The target is an RES domain-containing protein from Streptosporangiaceae.

Target sequence: MPAQDPPNLRAIAAHRLLLPRGTQLWRVHLRKHPSDTFTPARRHPGRYGGRFDGADPDLYDHCYLAYEQSTALAECLLRSVRFDDEGPRELTLAQLEGRRLSLVETTRELPLISLSSTPALAAVAQDEWLIQAEPPEYPLTRRWAHWMRGLEPGAAGLDWISRRDLPKRSVILFKDRCPAPPLAATPLHVELDTEEGFAWLDVMLRPYRARVLLR

Starting minibinder sequence: MRLTKRERRILRAAQRMDRAFVRRYRRRRRNGGGADPDSPADARFRRNIEEQREFLKDLRRVFRERARR

Modelled complex:
Amino acid sequence: MPAQDPPNLRAIAAHRLLLPRGTQLWRVHLRKHPSDTFTPARRHPGRYGGRFDGADPDLYDHCYLAYEQSTALAECLLRSVRFDDEGPRELTLAQLEGRRLSLVETTRELPLISLSSTPALAAVAQDEWLIQAEPPEYPLTRRWAHWMRGLEPGAAGLDWISRRDLPKRSVILFKDRCPAPPLAATPLHVELDTEEGFAWLDVMLRPYRARVLLR
Amino acid sequence: MRLTKRERRILRAAQRMDRAFVRRYRRRRRNGGGADPDSPADARFRRNIEEQREFLKDLRRVFRERARR
């Protein structure tokens, strides 16, 4: 089904997921920003932002996370890398510069809207398009994030199946809906722009037919 | 089968990461934060340790495959 606008406010009961305190999550982020901080909203992220970014008129800061390393890496690094006839997809050093894969932990229970099943999507009047849409359609998926935030104002974020790492899941947290601070940093990380990081990526992303191009 | 100096350095870094995960889990257990080993938070913690160990095995396998060529 092509993209569609969210409905007007309705009495729909979204499926919930309670993310426990002390849950470990992974993120890819710029090293210069602490792993436990939120990304500032941009008024018009276009196709360069994420699926559920805050955007005009709903400018919320956000944090994308994954339960598994592979998911965090795939979501960040494989979103615009297409297959061709030449072998593994190649990741550029520019993609990796200044980036870190870090482990964080939740500091409290966080209620999320679940979008990780057909019934869960149906409960918010949607289908798989919401979690499978490609970046050119992200302006519309972000309008759905805005609508869901109004539907469930107590939700700290969303949980959904990653199109880049099926059937594994991704999480977004909304800064304005989280008790502060919702995450604690840990010392566990991989610097992605180092020789160790390149080897880490080559191993972790080999099943996805991707590797780091070193020239 | 011989690893290169670069491969040994990378392997040692992965092993340090694995030990750091284990130390963090042990500290969590001692501090009472993981009193229920069946809780979802503890299960996720143990899964991360398992994933790191699987990664270490895969890394060794990749280096062995390169060495056989």

All structures and binding outcomes described here come from computation, and none has been measured.

Relative to the starting design, Asn48Trp + Val62Ala weakens the predicted association with the target. Both mutations lie in the binder's second helix, one adding a large aromatic ring and the other trimming a nonpolar side chain. Neither design can be placed reliably on the target, so contacts cannot explain the decline. The starting sequence remains the working design.

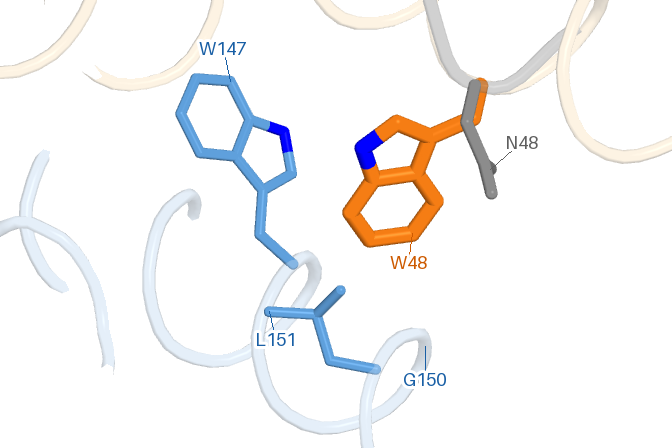
Asn48Trp near target Trp147, Gly150 and Leu151, with the old binder laid onto the new pose; in close-ups the old side chain is gray, the new one orange and target residues blue. Throughout, dashed lines are the polar contacts of just the one model drawn; the description keeps to bonds found in a majority of the models.

The predicted affinity of the Arg44Tyr variant, set against the working design, comes out about even. An aromatic side chain replaces a positive charge in the second helix, but the binder's placement stays uncertain. The mutation is not kept.

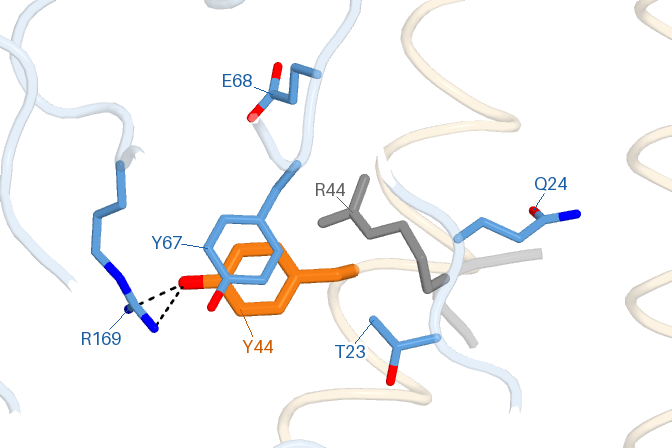
Arg44Tyr with target Thr23, Gln24, Tyr67, Glu68 and Arg169.

Consider Ala41Val. Relative to the working design, the modelled affinity is greatly raised. The binder now takes up a well-defined position, with Val41 in its second helix packed against target Pro20 and Gly22, where a loop runs into a strand. Proline and glycine offer a surface suited to a compact nonpolar group, and valine's added methyls may supply a fit that alanine cannot. This variant becomes the working design.

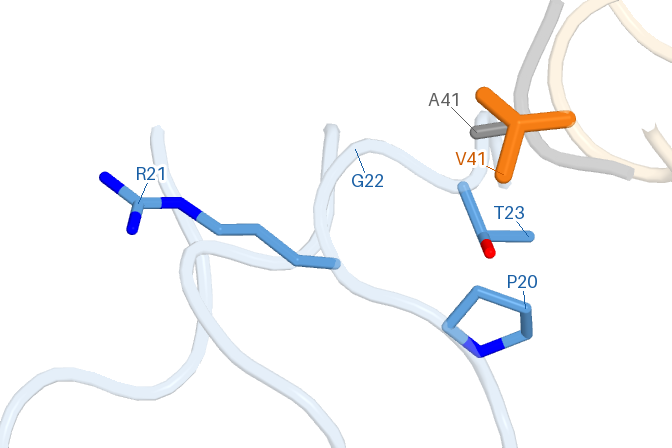
Ala41Val with target Pro20, Arg21, Gly22 and Thr23.

The Ile10Arg variant is predicted to be a much weaker binder than the working design. Ile10, in the binder's first helix, rests against Glu196 and Ala199 of a target helix, and with arginine the binder has no dependable pose. Although a positive charge might seem to suit the nearby glutamate, the result suggests that close nonpolar packing matters more here. Ile10 stays.

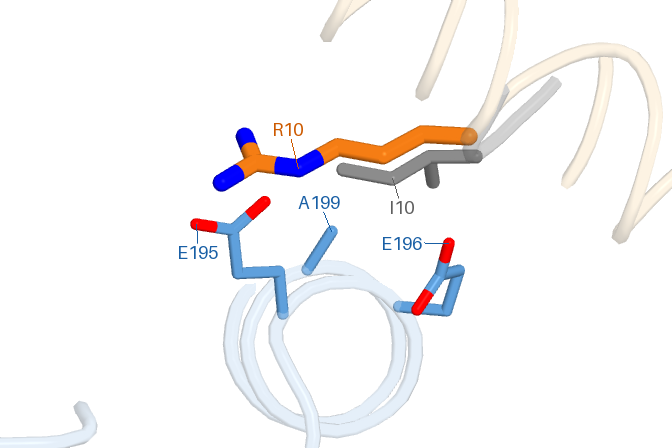
Ile10Arg with target Glu195, Glu196 and Ala199.

Per the model, binding after Asp58Arg moves neither appreciably up nor down from the working design. Asp58, in the second helix, only grazes target Val203, whereas the longer arginine packs against it. Binder Arg61 also no longer sits close to the like charge of target Arg206. Both changes look helpful, yet they bring no clear benefit, and Asp58 is retained.

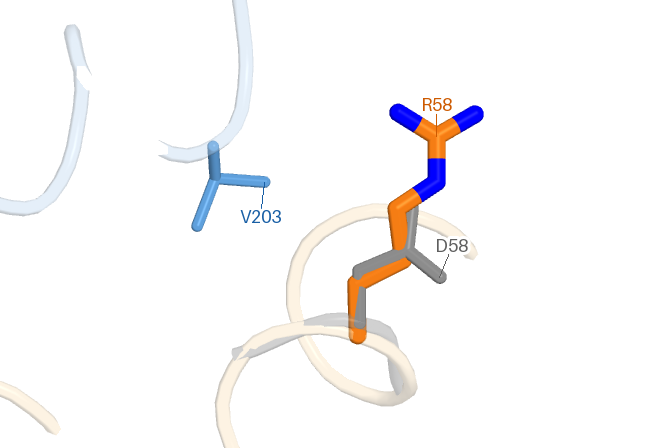
Asp58Arg with target Val203.

Relative to the working design, Ile10Gln + Phe45Leu sharply weakens the predicted association. Beforehand, binder Ile10 packs against target Glu196 and Ala199, and Phe45 in the second helix lies against target Gln24. Afterward, the binder's position is unresolved. Making one contact polar while removing the ring from the other could disturb both helices, but the effects cannot be separated. Neither mutation is kept.

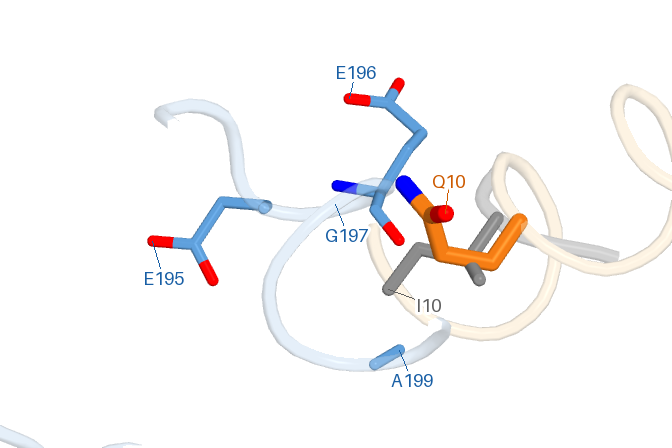
Ile10Gln with target Glu195, Glu196, Gly197 and Ala199, the variant laid onto the earlier design's pose.

The computed affinity of the Phe21Tyr + Gln52Lys variant comes out far behind that of the working design. Phe21, in the first helix, fills a nonpolar patch formed by target Trp26, Leu103 and Leu188, while tyrosine keeps only the leucine contacts. Gln52, in the second helix, packs against target Trp200, whereas lysine merely brushes target Trp26 and Gln69.

The surrounding polar contacts also rearrange. Binder Arg24 gains a hydrogen bond to target Gln24, and binder Asn48 loses one. Binder Arg44 gains a salt bridge with target Glu68 but gives up its packing on target Gln24 and its hydrogen bond to the target backbone at Tyr67. Poorer packing against the tryptophans is a plausible cause, though either mutation could be responsible. Both are discarded.

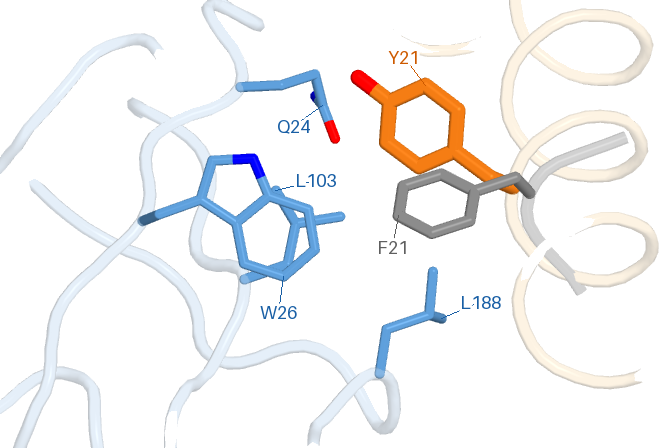
Phe21Tyr with target Gln24, Trp26, Leu103 and Leu188.

Consider Arg24Phe. The predicted affinity is greatly lowered relative to the working design. Arg24, in the binder's first helix, forms a salt bridge with target Glu105 and lies along the target loop at Thr186 and Leu188. Phenylalanine keeps that packing and adds target Pro187, but cannot pair with the glutamate. Elsewhere, binder Phe45 gains a backbone hydrogen bond with target Gln24, while binder Asn48 loses its hydrogen bond to target Trp26. Extra packing apparently cannot replace arginine's guanidinium group, so Arg24 stays.

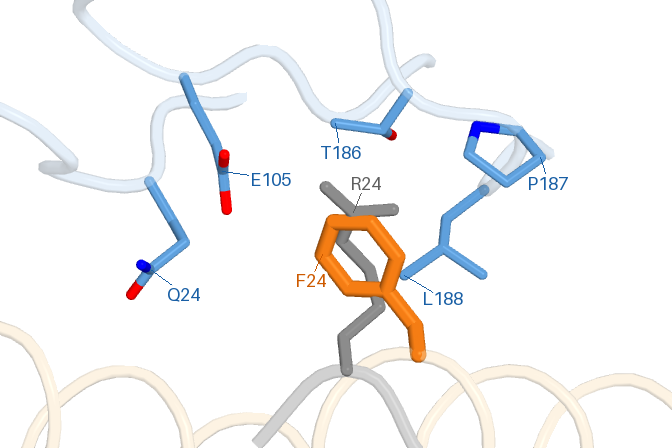
Arg24Phe with target Gln24, Glu105, Thr186, Pro187 and Leu188.

The Ile10Val variant is expected to be a weaker binder than the working design. Valine, one carbon smaller, still contacts target Glu196 and Ala199. Binder Ala14 and Leu59 gain packing on target Trp200 and Val203, respectively, but the hydrogen bond from binder Asn48 to target Trp26 disappears. The smaller side chain may let the binder settle differently at a net cost, and it is not adopted.

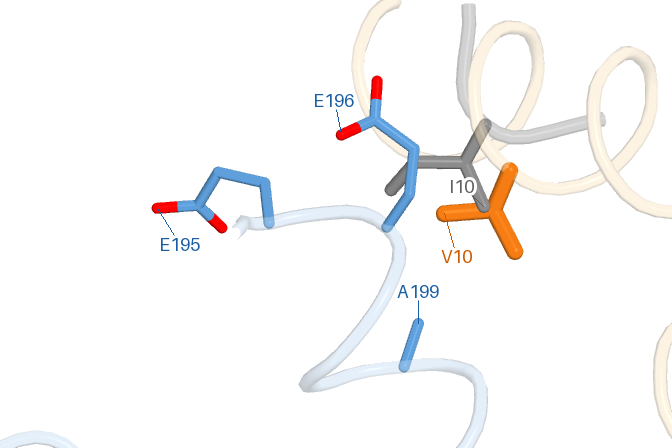
Ile10Val with target Glu195, Glu196 and Ala199.

Per the model, binding after Ile10Leu moves steeply downward from the working design. Leucine has the same size as isoleucine and touches the same target residues, Glu196 and Ala199, so the contacts do not explain the drop. Together with the arginine and valine results, this suggests a site sensitive to both the length and the branching of the side chain. Ile10 is again retained.

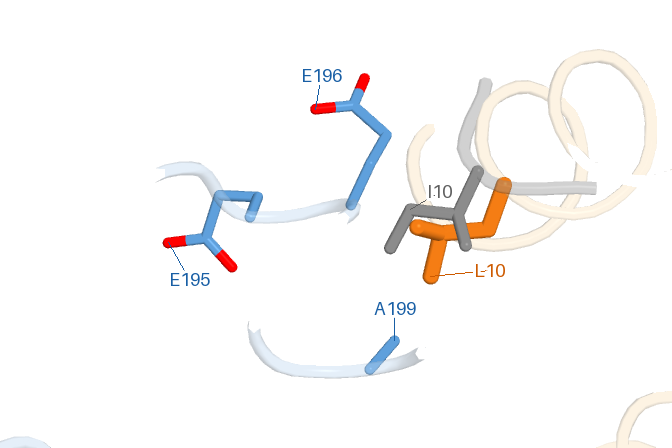
Ile10Leu with target Glu195, Glu196 and Ala199.

Relative to the working design, Ala13Gln + Ala20Gly strengthens the predicted association. Both positions are in the first helix. Ala13 hardly reaches target Glu196, while the longer glutamine packs against it. Binder Ala20 packs on target Leu188, a contact that glycine nearly abandons. The gain could come from glutamine's reach, from the room left by glycine, or from both. The pair joins Val41 in the working design.

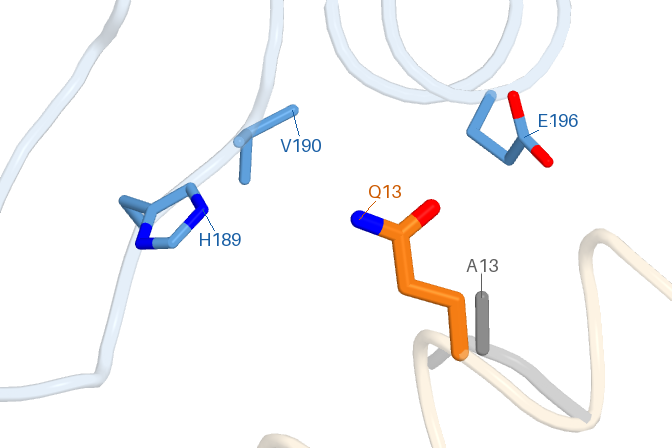
Ala13Gln with target His189, Val190 and Glu196.

The modelled affinity of the Phe45Arg variant, set against the working design, comes out behind. Arginine preserves the packing on target Gln24 and adds a hydrogen bond to the target backbone at Gly22 and a salt bridge with target Glu105. Binder Leu59 also gains contact with target Val203. However, binder Arg44 loses its hydrogen bond to the backbone of target Tyr67, and binder Arg47 loses its salt bridge with target Glu68. The new interactions seem not to compensate for losing these bonds and the aromatic ring, so Phe45 stays.

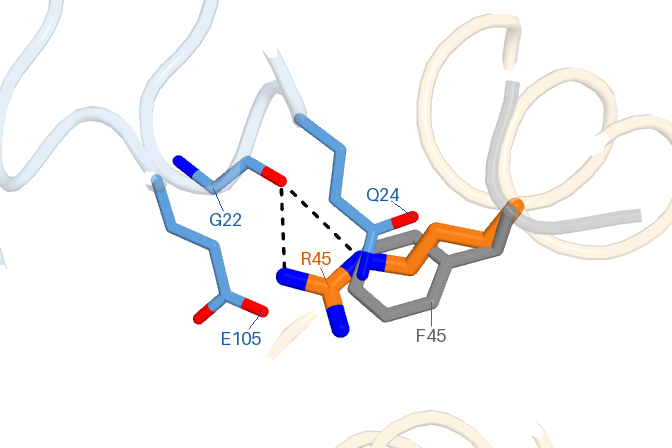
Phe45Arg with target Gly22, Gln24 and Glu105.

Consider Arg24Lys. Relative to the working design, the computed affinity is sharply lowered. Lysine keeps both the salt bridge with target Glu105 and the packing on target Thr186 and Leu188, leaving no lost contact to account for the result. Since phenylalanine also fares poorly here, the site may depend on arginine's reach and flat guanidinium group, with positive charge alone being insufficient. The mutation is dropped.

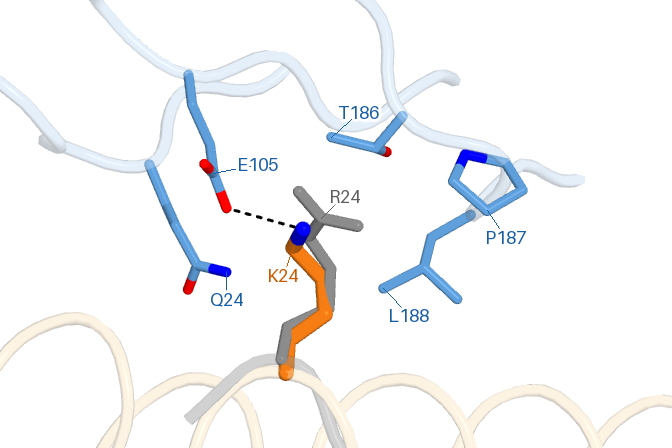
Arg24Lys with target Gln24, Glu105, Thr186, Pro187 and Leu188.

The Val41Lys variant is predicted to bind far more weakly than the working design. Valine's packing on target Pro20 and Gly22 gives way to an uncertain placement of the whole binder, as with the original alanine. A long, charged side chain probably suits this surface no better than a very small one. Val41 is kept.

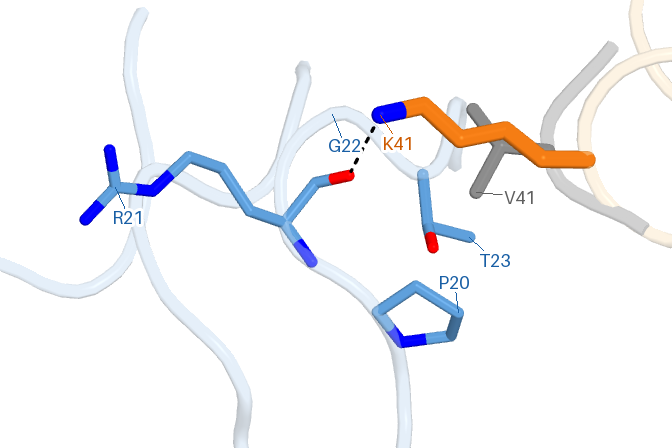
Val41Lys with target Pro20, Arg21, Gly22 and Thr23.

Per the model, binding after Phe45Glu + Leu59Glu falls far below that of the working design. Phe45 packs against target Gln24, and Leu59, farther along the second helix, lightly touches target Ala199 and Val203. With both glutamates, no reliable pose emerges. Placing negative charges at nonpolar contacts, on a target face already rich in glutamate, is likely costly, although each mutation's share is unknown. Neither is carried forward.

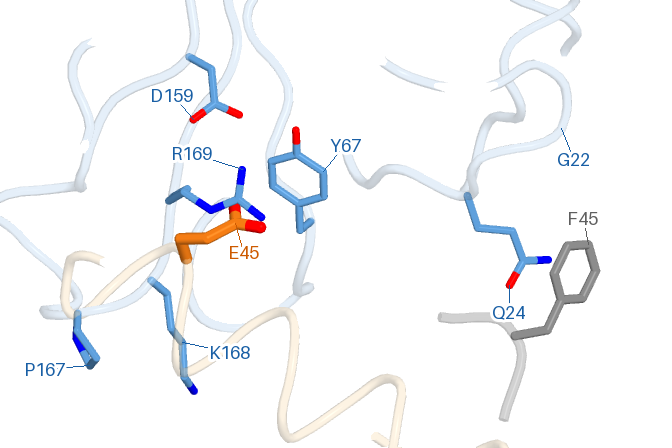
Phe45Glu with target Gly22, Gln24, Tyr67, Asp159, Pro167, Lys168 and Arg169, the variant laid onto the earlier design's pose.

Relative to the working design, Phe55Ile strengthens the predicted association. Phe55, in the second helix, packs against Trp200, Val203 and Met204 of the target helix. Isoleucine keeps Trp200 and Met204 and gives up Val203, while binder Leu59, one turn along, now packs against target Ala199 and Val203. The smaller side chain may let the two helices fit together more closely. Ile55 enters the working design.

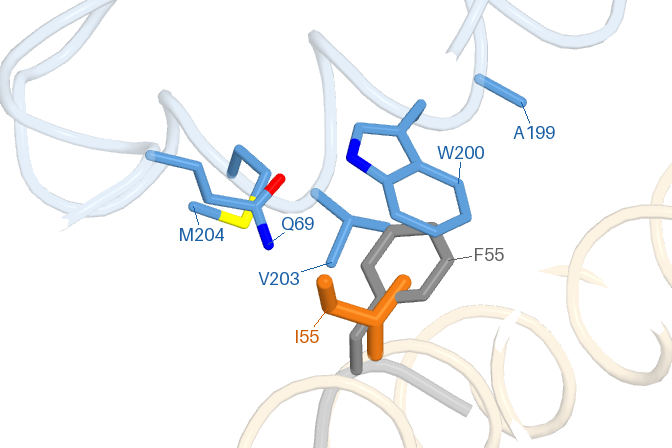
Phe55Ile with target Gln69, Ala199, Trp200, Val203 and Met204.

The predicted affinity of the Ala14Ile variant comes out well behind that of the working design. Ala14, in the first helix, only skims target Trp200, and isoleucine packs against it. The added contact does not explain the loss, but the branched side chain may crowd a tryptophan already approached by other binder residues. Ala14 stays.

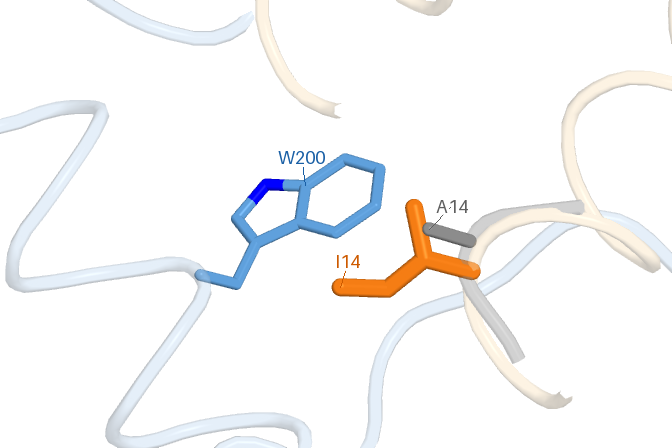
Ala14Ile with target Trp200.

The best design overall carries Ala13Gln + Ala20Gly + Ala41Val + Phe55Ile. It has a confidently modelled interface and is predicted to bind far better than the starting design.

Final sequence: MRLTKRERRILRQAQRMDRGFVRRYRRRRRNGGGADPDSPVDARFRRNIEEQREILKDLRRVFRERARR

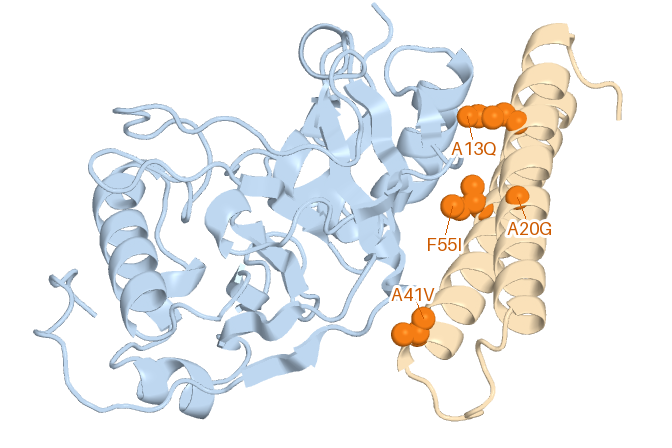
The final complex, with the target pale blue, the binder pale orange and the side chains that differ from the start shown as orange spheres.

Against this target, the predictions favor closely fitted nonpolar side chains bordered by polar contacts. A compact valine at binder position 41 covers target Pro20, Gly22 and Thr23. The target helix from Glu196 to Met204 is best met by isoleucines at binder positions 10 and 55, supported by Gln13, Gln52 and Leu59, with position 14 left small. Binder Met17 bridges target Leu188, His189 and Trp200. Binder Phe21 occupies the patch at target Trp26, Leu103 and Leu188, and binder Phe45 lies against target Gln24.

Among the polar contacts, the predictions favor arginine specifically at binder position 24, opposite target Glu105. In the final model, binder Arg6 and Arg9 pair with target Glu195 and Glu196, binder Arg44 and Arg47 pair with target Glu68, and binder Asn48 hydrogen-bonds to target Gln24 and Trp26, though no variant isolates the value of these contacts.

The predictions argue against long, positively charged side chains at binder positions 10, 41 and 45, and against branched bulk at position 14. They also caution against assuming that similar residues are interchangeable, since leucine for Ile10 and lysine for Arg24 keep their contact partners yet lose much of the predicted affinity.